The site on this target, an Apea-like HEPN domain-containing protein, poses a problem of mixed chemistry. Its helices present aliphatic and aromatic side chains, interspersed with charges and bordered by loops with polar backbone groups. A binder must cover the greasy surface without leaving polar groups stranded away from water.

Target sequence: MEQVAKCKSLVAIFRDDKKMLDGPHAVGFDIEKDKAFHIDVEQCGIRKISITSDVDVSVFDLYALFSRIERLLMLFDGAFISLSEIQLSKSDTVDEKILHSCEEHFMKGRLSYFMSADFCNYSIEKMLGFDSIITADLYCKWENLLDELDVVHQMYLYSLSNSGMTVDIKCAFLIELAEPLVEIVKKHTNFYASLTPGARGTSLKNCLDALITKYGVDIFERELSNDYEKFLSALVNSRVRIMHIKREQKGVYFNGAESVLYALKMSLLYRRIMFEVLGIDEVNYRDNLKKCVSRLDKWNDTLDNFLIKLSK

Starting minibinder, 66 residues: YSEEDIDFLIQYLQLYLQNEMFGKSPEEREEILQQVLKVLSKKLSKKDYNYVAKALREYVDKHINK

Predicted structure:
């Protein structure tokens, strides 16, 4: 309780996923609050995140900063990349065995808490490179946004995990986020009441409609063109079926293949909204987003009718 | 199909199998996998089929049947 391990730097190393860790890419920036930190992200076959201070700081402060940076990169990547190791710098005041114990604790805690080593197999598409996009200003916006999102962002991360949950439950989590996401968007953009549900009619359906029609046109183009009201009803009913444990669910809801498709599309919508709130220009990710959606729709069409037969 | 298209298909099908195999017996899971592989054999080249089939079998063995 009384003794907090301190050092000057943390380095996190992510090893080769040849498709995700391309390069060379690099960014460096400084942040200054109570203490000054320098952050470097380097990538070429491996990824290295370095956080450095001129003074001894708590190892937990270094790890928290690393965690926030990693989560920002996960929005750009659309997946977790396996963390290989964490290295704390030597310290004049803390035994190296204690620092090594902290390194092991951080590695274990990350993997055992709500993410598995297999999380990276849930990769949709890298949308955004970091090297000309991440700045000190963007990081500060992200830090504030994470504080506001709190549980909302944790539910998003959990939906990407290979946690043993079924995909229809993950899909329901992502659908559930529409209500808090409308509040976040209203706070941080020119998202006005004419695009939001009314005070009395702030229903899940109205929130989904507002977000899809504002931010999801390129993601849900097919659904917007083909019986959109039926699709919206299916989104809501698929969440109600899971979250309310109702035995007699009337109306249309997603089958197994549709749950996969719409978990993936809803996760794209989440990322698109985060990029908007962070003020990232759409030109930076638009083509990759459209390519990902085209693949989702192509494979779903190719397989869906046959897989519906399997699921009954 | 490009290598990227096939990797995306593998991820899509892994999610599908996770969802459909939940709470099923090992025998039922094998039937589900075989039906998926049958569809894939009709839709993919021999090379792509062998690559995808191997990836799906490994996923089921490591992450579902565990």
């Amino acid at each position: 309780m009384e003794q907090v391990a301190k050092c000057k730097s943390l380095v996190a190393i992510f090893r080769d996923d040849k498709k995700m860790l391309d390069g060379p890419h690099a960014v460096g920036f400084d942040i200054e609050k109570d203490k000054a930190f320098h952050i470097d992200v380097e990538q070429c076959g491996i990824r290295k995140i370095s956080i450095t201070s001129d003074v001894d700081v708590s190892v937990f402060d270094l790890y928290a900063l690393f965690s926030r940076i990693e989560r920002l990169l996960m929005l750009f990547d659309g997946a977790f990349i396996s963390l290989s190791e964490i290295q704390l710098s030597k310290s004049d005041t803390v035994d190296e065995k204690i620092l090594h114990s902290c390194e092991e604790h951080f590695m274990k805690g990350r993997l055992s808490y709500f993410m598995s080593a297999d999380f990276c197999n849930y990769s949709i598409e890298k949308m955004l490179g970091f090297d000309s996009i991440i700045t000190a200003d963007l990081y500060c916006k992200w830090e504030n946004l994470l504080d506001e999102l709190d549980v909302v962002h944790q539910m998003y991360l959990y939906s990407l995990s290979n946690s043993g949950m079924t995909v229809d439950i993950k899909c329901a989590f992502l659908i559930e986020l529409a209500e808090p996401l409308v509040e976040i968007v209203k706070k941080h953009t020119n998202f006005y009441a004419s695009l939001t549900p009314g005070a009395r009619g702030t229903s899940l359906k109205n929130c989904l409609d507002a977000l899809i029609t504002k931010y999801g046109v390129d993601i849900f183009e097919r659904e917007l063109s083909n019986d959109y009201e039926k699709f919206l009803s299916a989104l809501v009913n698929s969440r109600v079926r899971i979250m309310h444990i109702k035995r007699e669910q009337k109306g249309v809801y997603f089958n197994g293949a549709e749950s996969v498709l719409y978990a993936l599309k809803m996760s794209l919508l989440y990322r698109r909204i985060m990029f908007e709130v962070l003020g990232i220009d759409e030109v930076n990710y638009r083509d990759n987003l459209k390519k990902c959606v085209s693949r989702l729709d192509k494979w779903n069409d190719t397989l869906d009718n046959f897989l519906i037969k399997l699921s009954k | 199909y490009s290598e990227e298209d096939i990797d995306f298909l593998i991820q899509y099908l892994q999610l599908y199998l996770q969802n459909e195999m939940f709470g099923k017996s090992p025998e039922e899971r094998e039937e589900i996998l075989q039906q998926v592989l049958k569809v894939l054999s009709k839709k993919l080249s021999k090379k792509d089929y062998n690559y995808v089939a191997k990836a799906l079998r490994e996923y089921v063995d490591k992450h579902i049947n565990k």

All structures and binding effects here are computed predictions, not measurements.

## Trial 1: Positions 19 and 63

Carrying asparagine 19 to isoleucine and histidine 63 to lysine, the binder is predicted to attach about as firmly as the starting design. In its first helix, Ile19 gives up hydrogen bonds to the backbone of target Val167 and Asp168 for broader packing. In its third, Lys63 replaces a hydrogen bond to target Asp118 with a salt bridge. Gains and losses may cancel, and neither edit is kept.

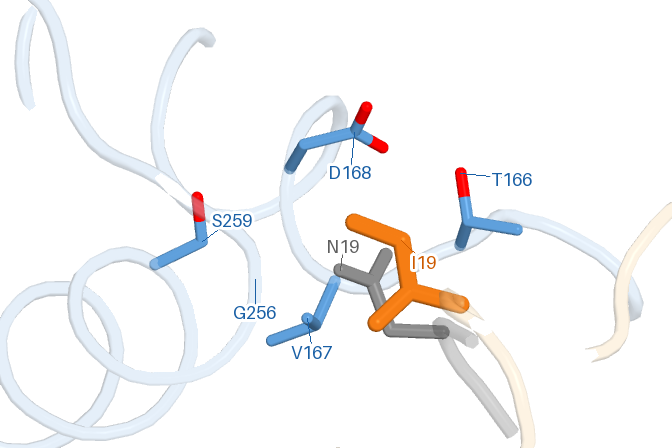
Asparagine 19 (gray) to isoleucine (orange), with target Thr166, Val167, Asp168 and Gly256 in blue. The close-ups each come from a single predicted structure, whose polar contacts are dashed; the text goes by what most predictions agree on, which may be fewer bonds.

## Trial 2: Position 8

If we change phenylalanine 8 to aspartate, we can expect looser binding. Phe8, in the binder's first helix, nestles against target Ile124, Arg295, Leu296 and Trp299. The variant cannot be placed reliably, but burying a short, charged side chain in these largely nonpolar surroundings is probably costly. Phenylalanine stays.

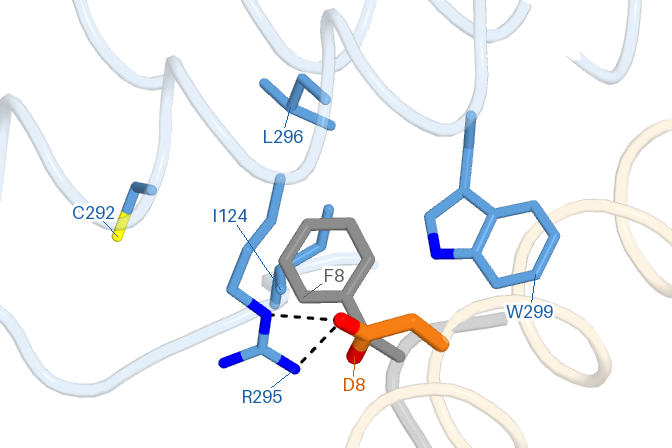
Phenylalanine 8 to aspartate, with target Ile124, Arg295, Leu296 and Trp299.

## Trial 3: Position 8

After the edit of phenylalanine 8 to methionine, the binder shows a predicted gain in affinity over the running best. Methionine touches the same target residues, although binder Glu4 loses its salt bridge to target Arg295. A flexible hydrophobic chain may fit here better than a rigid ring. The edit is kept.

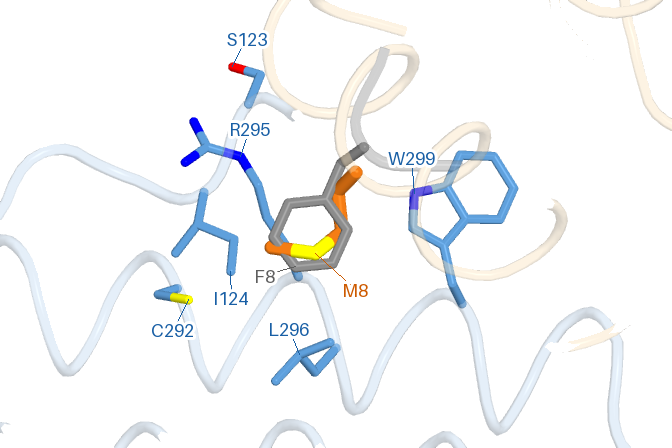
Phenylalanine 8 to methionine, among target Ile124, Arg295, Leu296 and Trp299.

## Trial 4: Position 7

The edit is aspartate 7 to glutamate, and the computed outcome for binding is essentially no change. Aspartate has no consistent partner, while the longer glutamate reaches target Ile124. That extra touch apparently adds little, so aspartate stays.

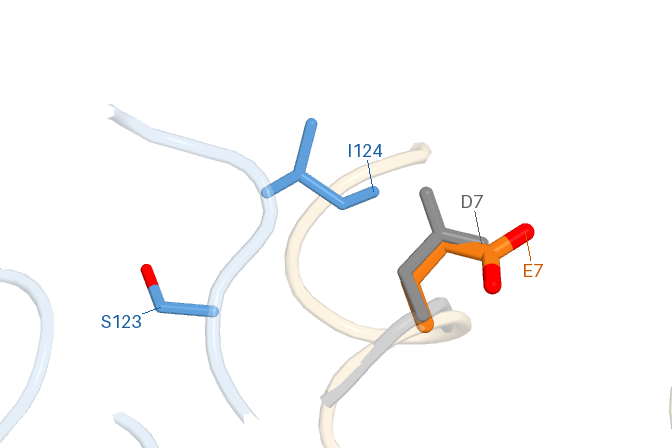
Aspartate 7 to glutamate, beside target Ser123 and Ile124.

## Trial 5: Position 63

Changing histidine 63 to tyrosine leaves predicted affinity about the same. Histidine rests on target Asp118 and hydrogen-bonds to Asn162. Tyrosine lies against both and target Phe119 but lacks the bond, plausibly an even trade. It is not adopted.

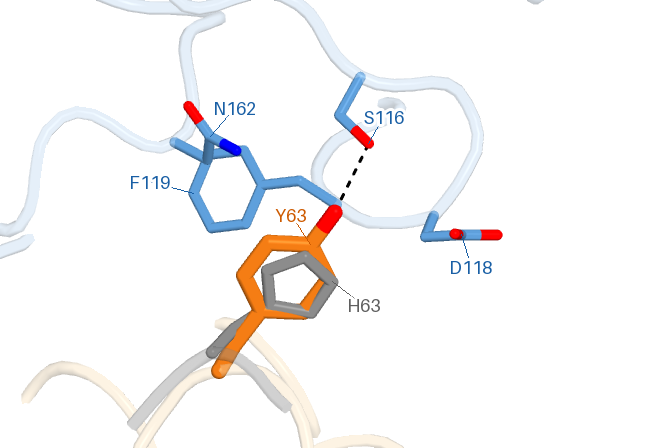
Histidine 63 to tyrosine, with target Asp118, Phe119 and Asn162.

## Trial 6: Positions 4 and 7

Against the running best, glutamate 4 to arginine with aspartate 7 to tyrosine is predicted to lose on binding. Binder Arg4 retains contact with target Arg295 and adds a salt bridge to Glu125, while binder Tyr7 gains a hydrogen bond to target Lys19. These added contacts do not explain the loss. Both edits are dropped.

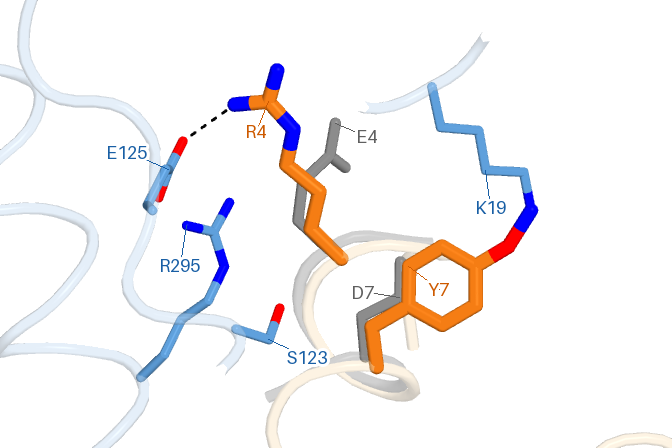
Glutamate 4 to arginine and aspartate 7 to tyrosine, with target Lys19, Glu125 and Arg295.

## Trial 7: Positions 15 and 44

Carrying leucine 15 to tyrosine and leucine 44 to histidine, the binder is expected to attach far less firmly. Its first-helix Leu15 sits against target Val167, Val260 and Leu264, whereas its loop residue Leu44 only grazes target Trp299. No dependable model of the new complex emerges. Tyrosine may crowd the aliphatic patch, but the two effects cannot be separated. Both leucines stay.

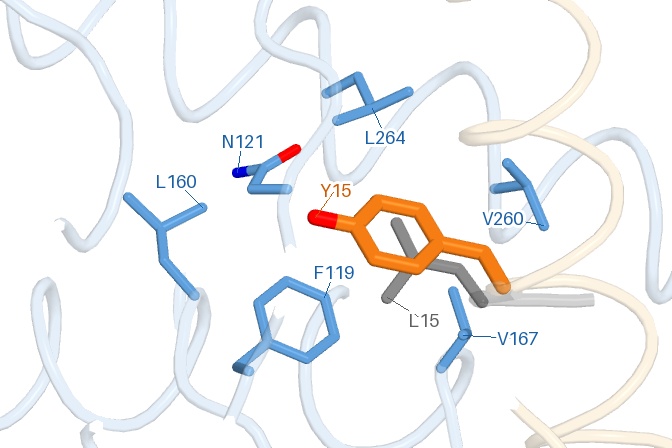
Leucine 15 to tyrosine, among target Phe119, Val167, Val260 and Leu264.

## Trial 8: Positions 15 and 16

If we change leucine 15 to isoleucine and tyrosine 16 to aspartate, we see far looser predicted binding. Binder Tyr16 covers target Ala257, Leu307 and Leu310, and the variant's placement is uncertain. Charge on that greasy surface, altered branching at position 15, or both could be responsible. Neither edit is kept.

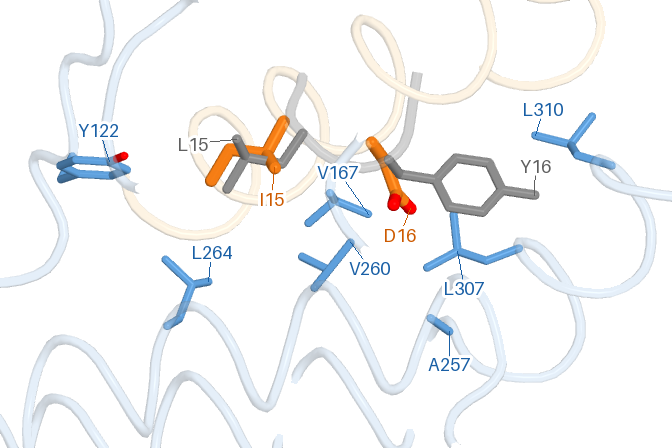
Leucine 15 to isoleucine and tyrosine 16 to aspartate, with target Val167, Ala257, Val260 and Leu307.

## Trial 9: Position 19

After the edit of asparagine 19 to glutamine, the binder gains modelled affinity over the running best. Glutamine preserves the backbone hydrogen bonds to target Val167 and Asp168, adds a bond to Asp168, and packs against Asp168 and Gly256. Its extra methylene seems to supply packing, as isoleucine does, without sacrificing polar partners. The edit is carried forward.

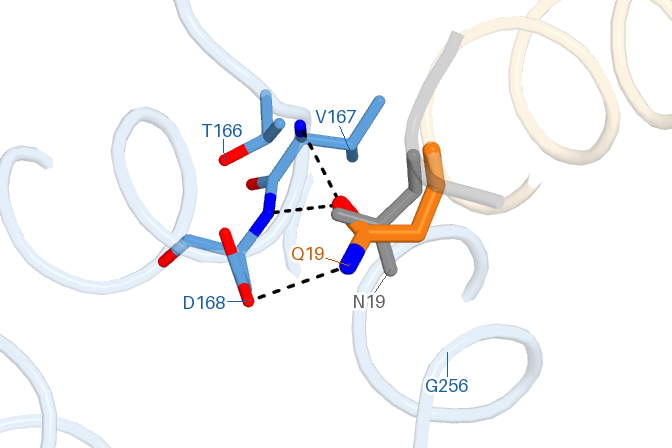
Asparagine 19 to glutamine, with target Val167, Asp168 and Gly256.

## Trial 10: Position 63

Histidine 63 to tyrosine is tried on the updated binder, and the predicted outcome is similar binding. Histidine now only brushes target Asn162, while tyrosine hydrogen-bonds to the backbone of target Asp118. That bond may merely replace one to water. Histidine stays.

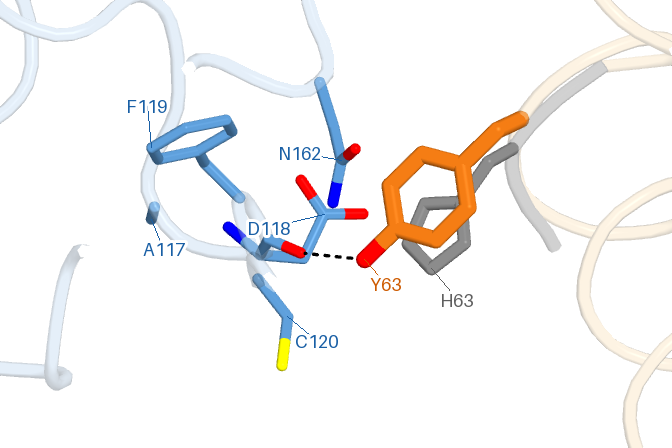
Histidine 63 to tyrosine, near target Ala117, Asp118 and Asn162.

## Trial 11: Position 16

Changing tyrosine 16 to phenylalanine increases predicted affinity. The ring holds onto target Ala257 and Leu307 and reaches Leu310, which tyrosine misses in the running best. Elsewhere, binder Glu20 and Lys43 pick up target Ser311 and Thr302 respectively, while binder Tyr12 loses target Leu261. Removing the hydroxyl probably suits the ring's nonpolar surroundings. The edit is kept.

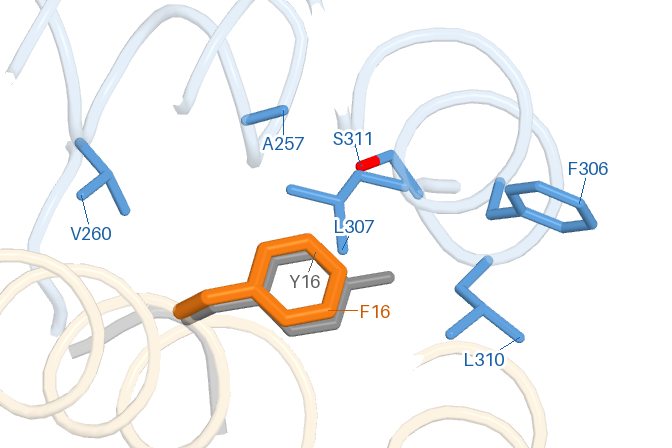
Tyrosine 16 to phenylalanine, with target Ala257, Leu307 and Leu310.

## Trial 12: Position 63

Against this running best, histidine 63 to tyrosine likely ties on computed binding. A glancing touch on target Asn162 becomes fuller packing, and binder Tyr12 regains target Leu261, without evident benefit. Histidine remains.

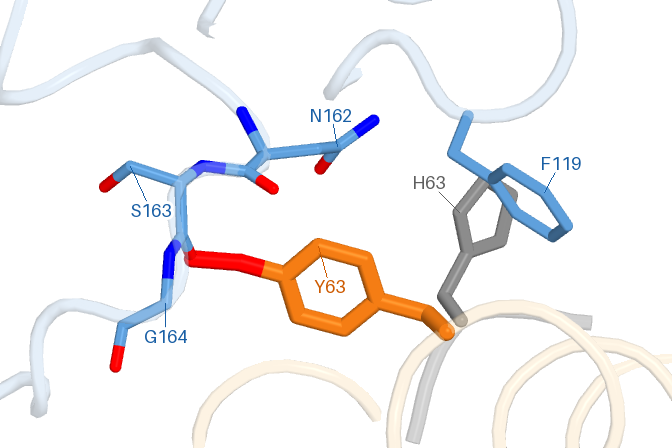
Histidine 63 to tyrosine, beside target Phe119, Asn162 and Gly164.

## Trial 13: Position 39

Carrying valine 39 to tryptophan, the binder is predicted to attach with roughly equal firmness. From the second helix, valine meets target Phe306, and tryptophan extends to Thr302 and Leu303 as well. Binder Tyr12 gains target Leu303, but binder Lys43 loses target Thr302, so the bulk may mostly redistribute packing. Valine stays.

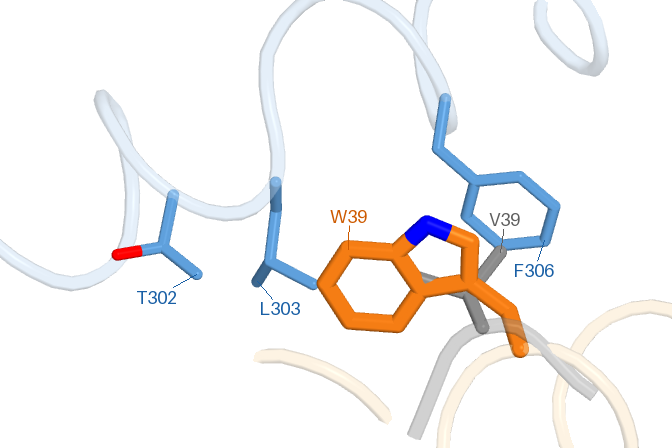
Valine 39 to tryptophan, with target Thr302, Leu303 and Phe306.

## Trial 14: Positions 11 and 14

If we change glutamine 11 to lysine and glutamine 14 to serine, we can expect tighter binding. Binder Gln11 lies against target Tyr122 and Ile124; lysine instead runs along Phe119, Ile124 and Glu125, forming a salt bridge with the last. Binder position 14 goes from skimming target Tyr122 to resting on Phe119. Binder Glu3 and Asp5 also gain salt bridges to target Lys19 and Lys298 respectively. Charge pairing and a smaller neighbour for target Phe119 may both help, though neither edit is tested alone. Both are kept.

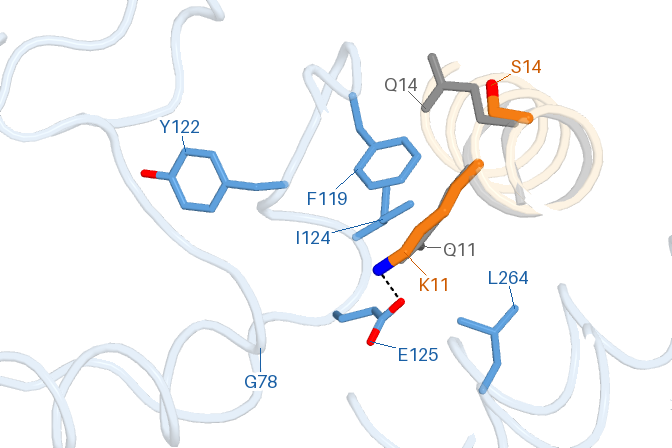
Glutamine 11 to lysine and glutamine 14 to serine, with target Phe119, Tyr122, Ile124 and Glu125.

## Trial 15: Position 1

After the edit of tyrosine 1 to leucine, the binder shows predicted parity in affinity with the running best. Either side chain leans on target Trp299 from the binder's terminal loop, suggesting that a ring is dispensable here. Some contacts shift elsewhere, including loss of the salt bridge between binder Glu3 and target Lys19. Tyrosine stays.

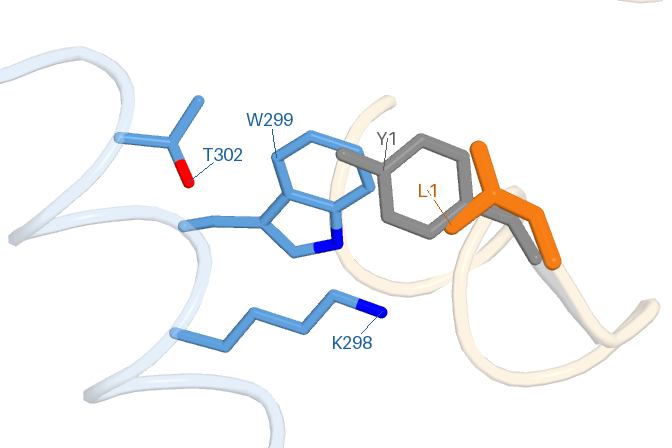
Tyrosine 1 to leucine, near target Lys298, Trp299 and Thr302.

## What the predictions favor

The overall best design comes from trial 14 and carries Met8, Lys11, Ser14, Phe16 and Gln19. Its predicted binding is far better than the starting design's, and its interface is modelled with confidence.

Final sequence: YSEEDIDMLIKYLSLFLQQEMFGKSPEEREEILQQVLKVLSKKLSKKDYNYVAKALREYVDKHINK

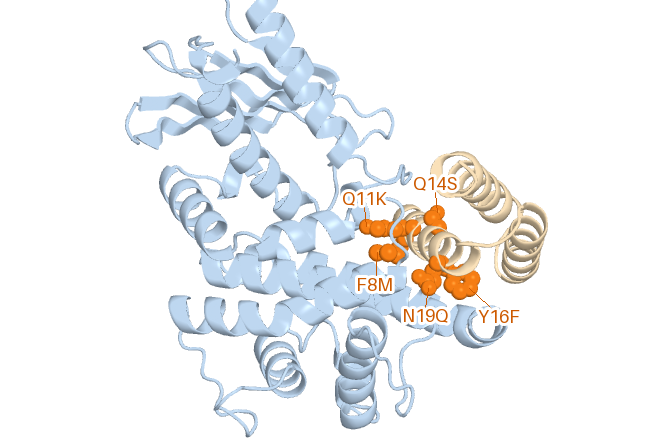
The final complex, with the target pale blue, the binder pale orange and side chains changed from the start as orange spheres.

The predictions favor a binder whose first helix carries the interface, with a largely hydrophobic face at positions 8, 9, 12, 13, 15 and 16. Among the options tried, they prefer flexible methionine at 8 and a ring without a hydroxyl at 16, with leucine retained at 15. Around that face, they favor glutamine at 19 to bond with target Val167 and Asp168, and lysine at 11, facing target Glu125, together with a small serine at 14.

They argue against aspartate at binder position 8, arginine at 4 combined with tyrosine at 7, and especially either paired edit that replaces Leu15. Simply enlarging side chains at 7, 39 or 63 brings no predicted gain, so matching the local chemistry appears to matter more than adding contacts.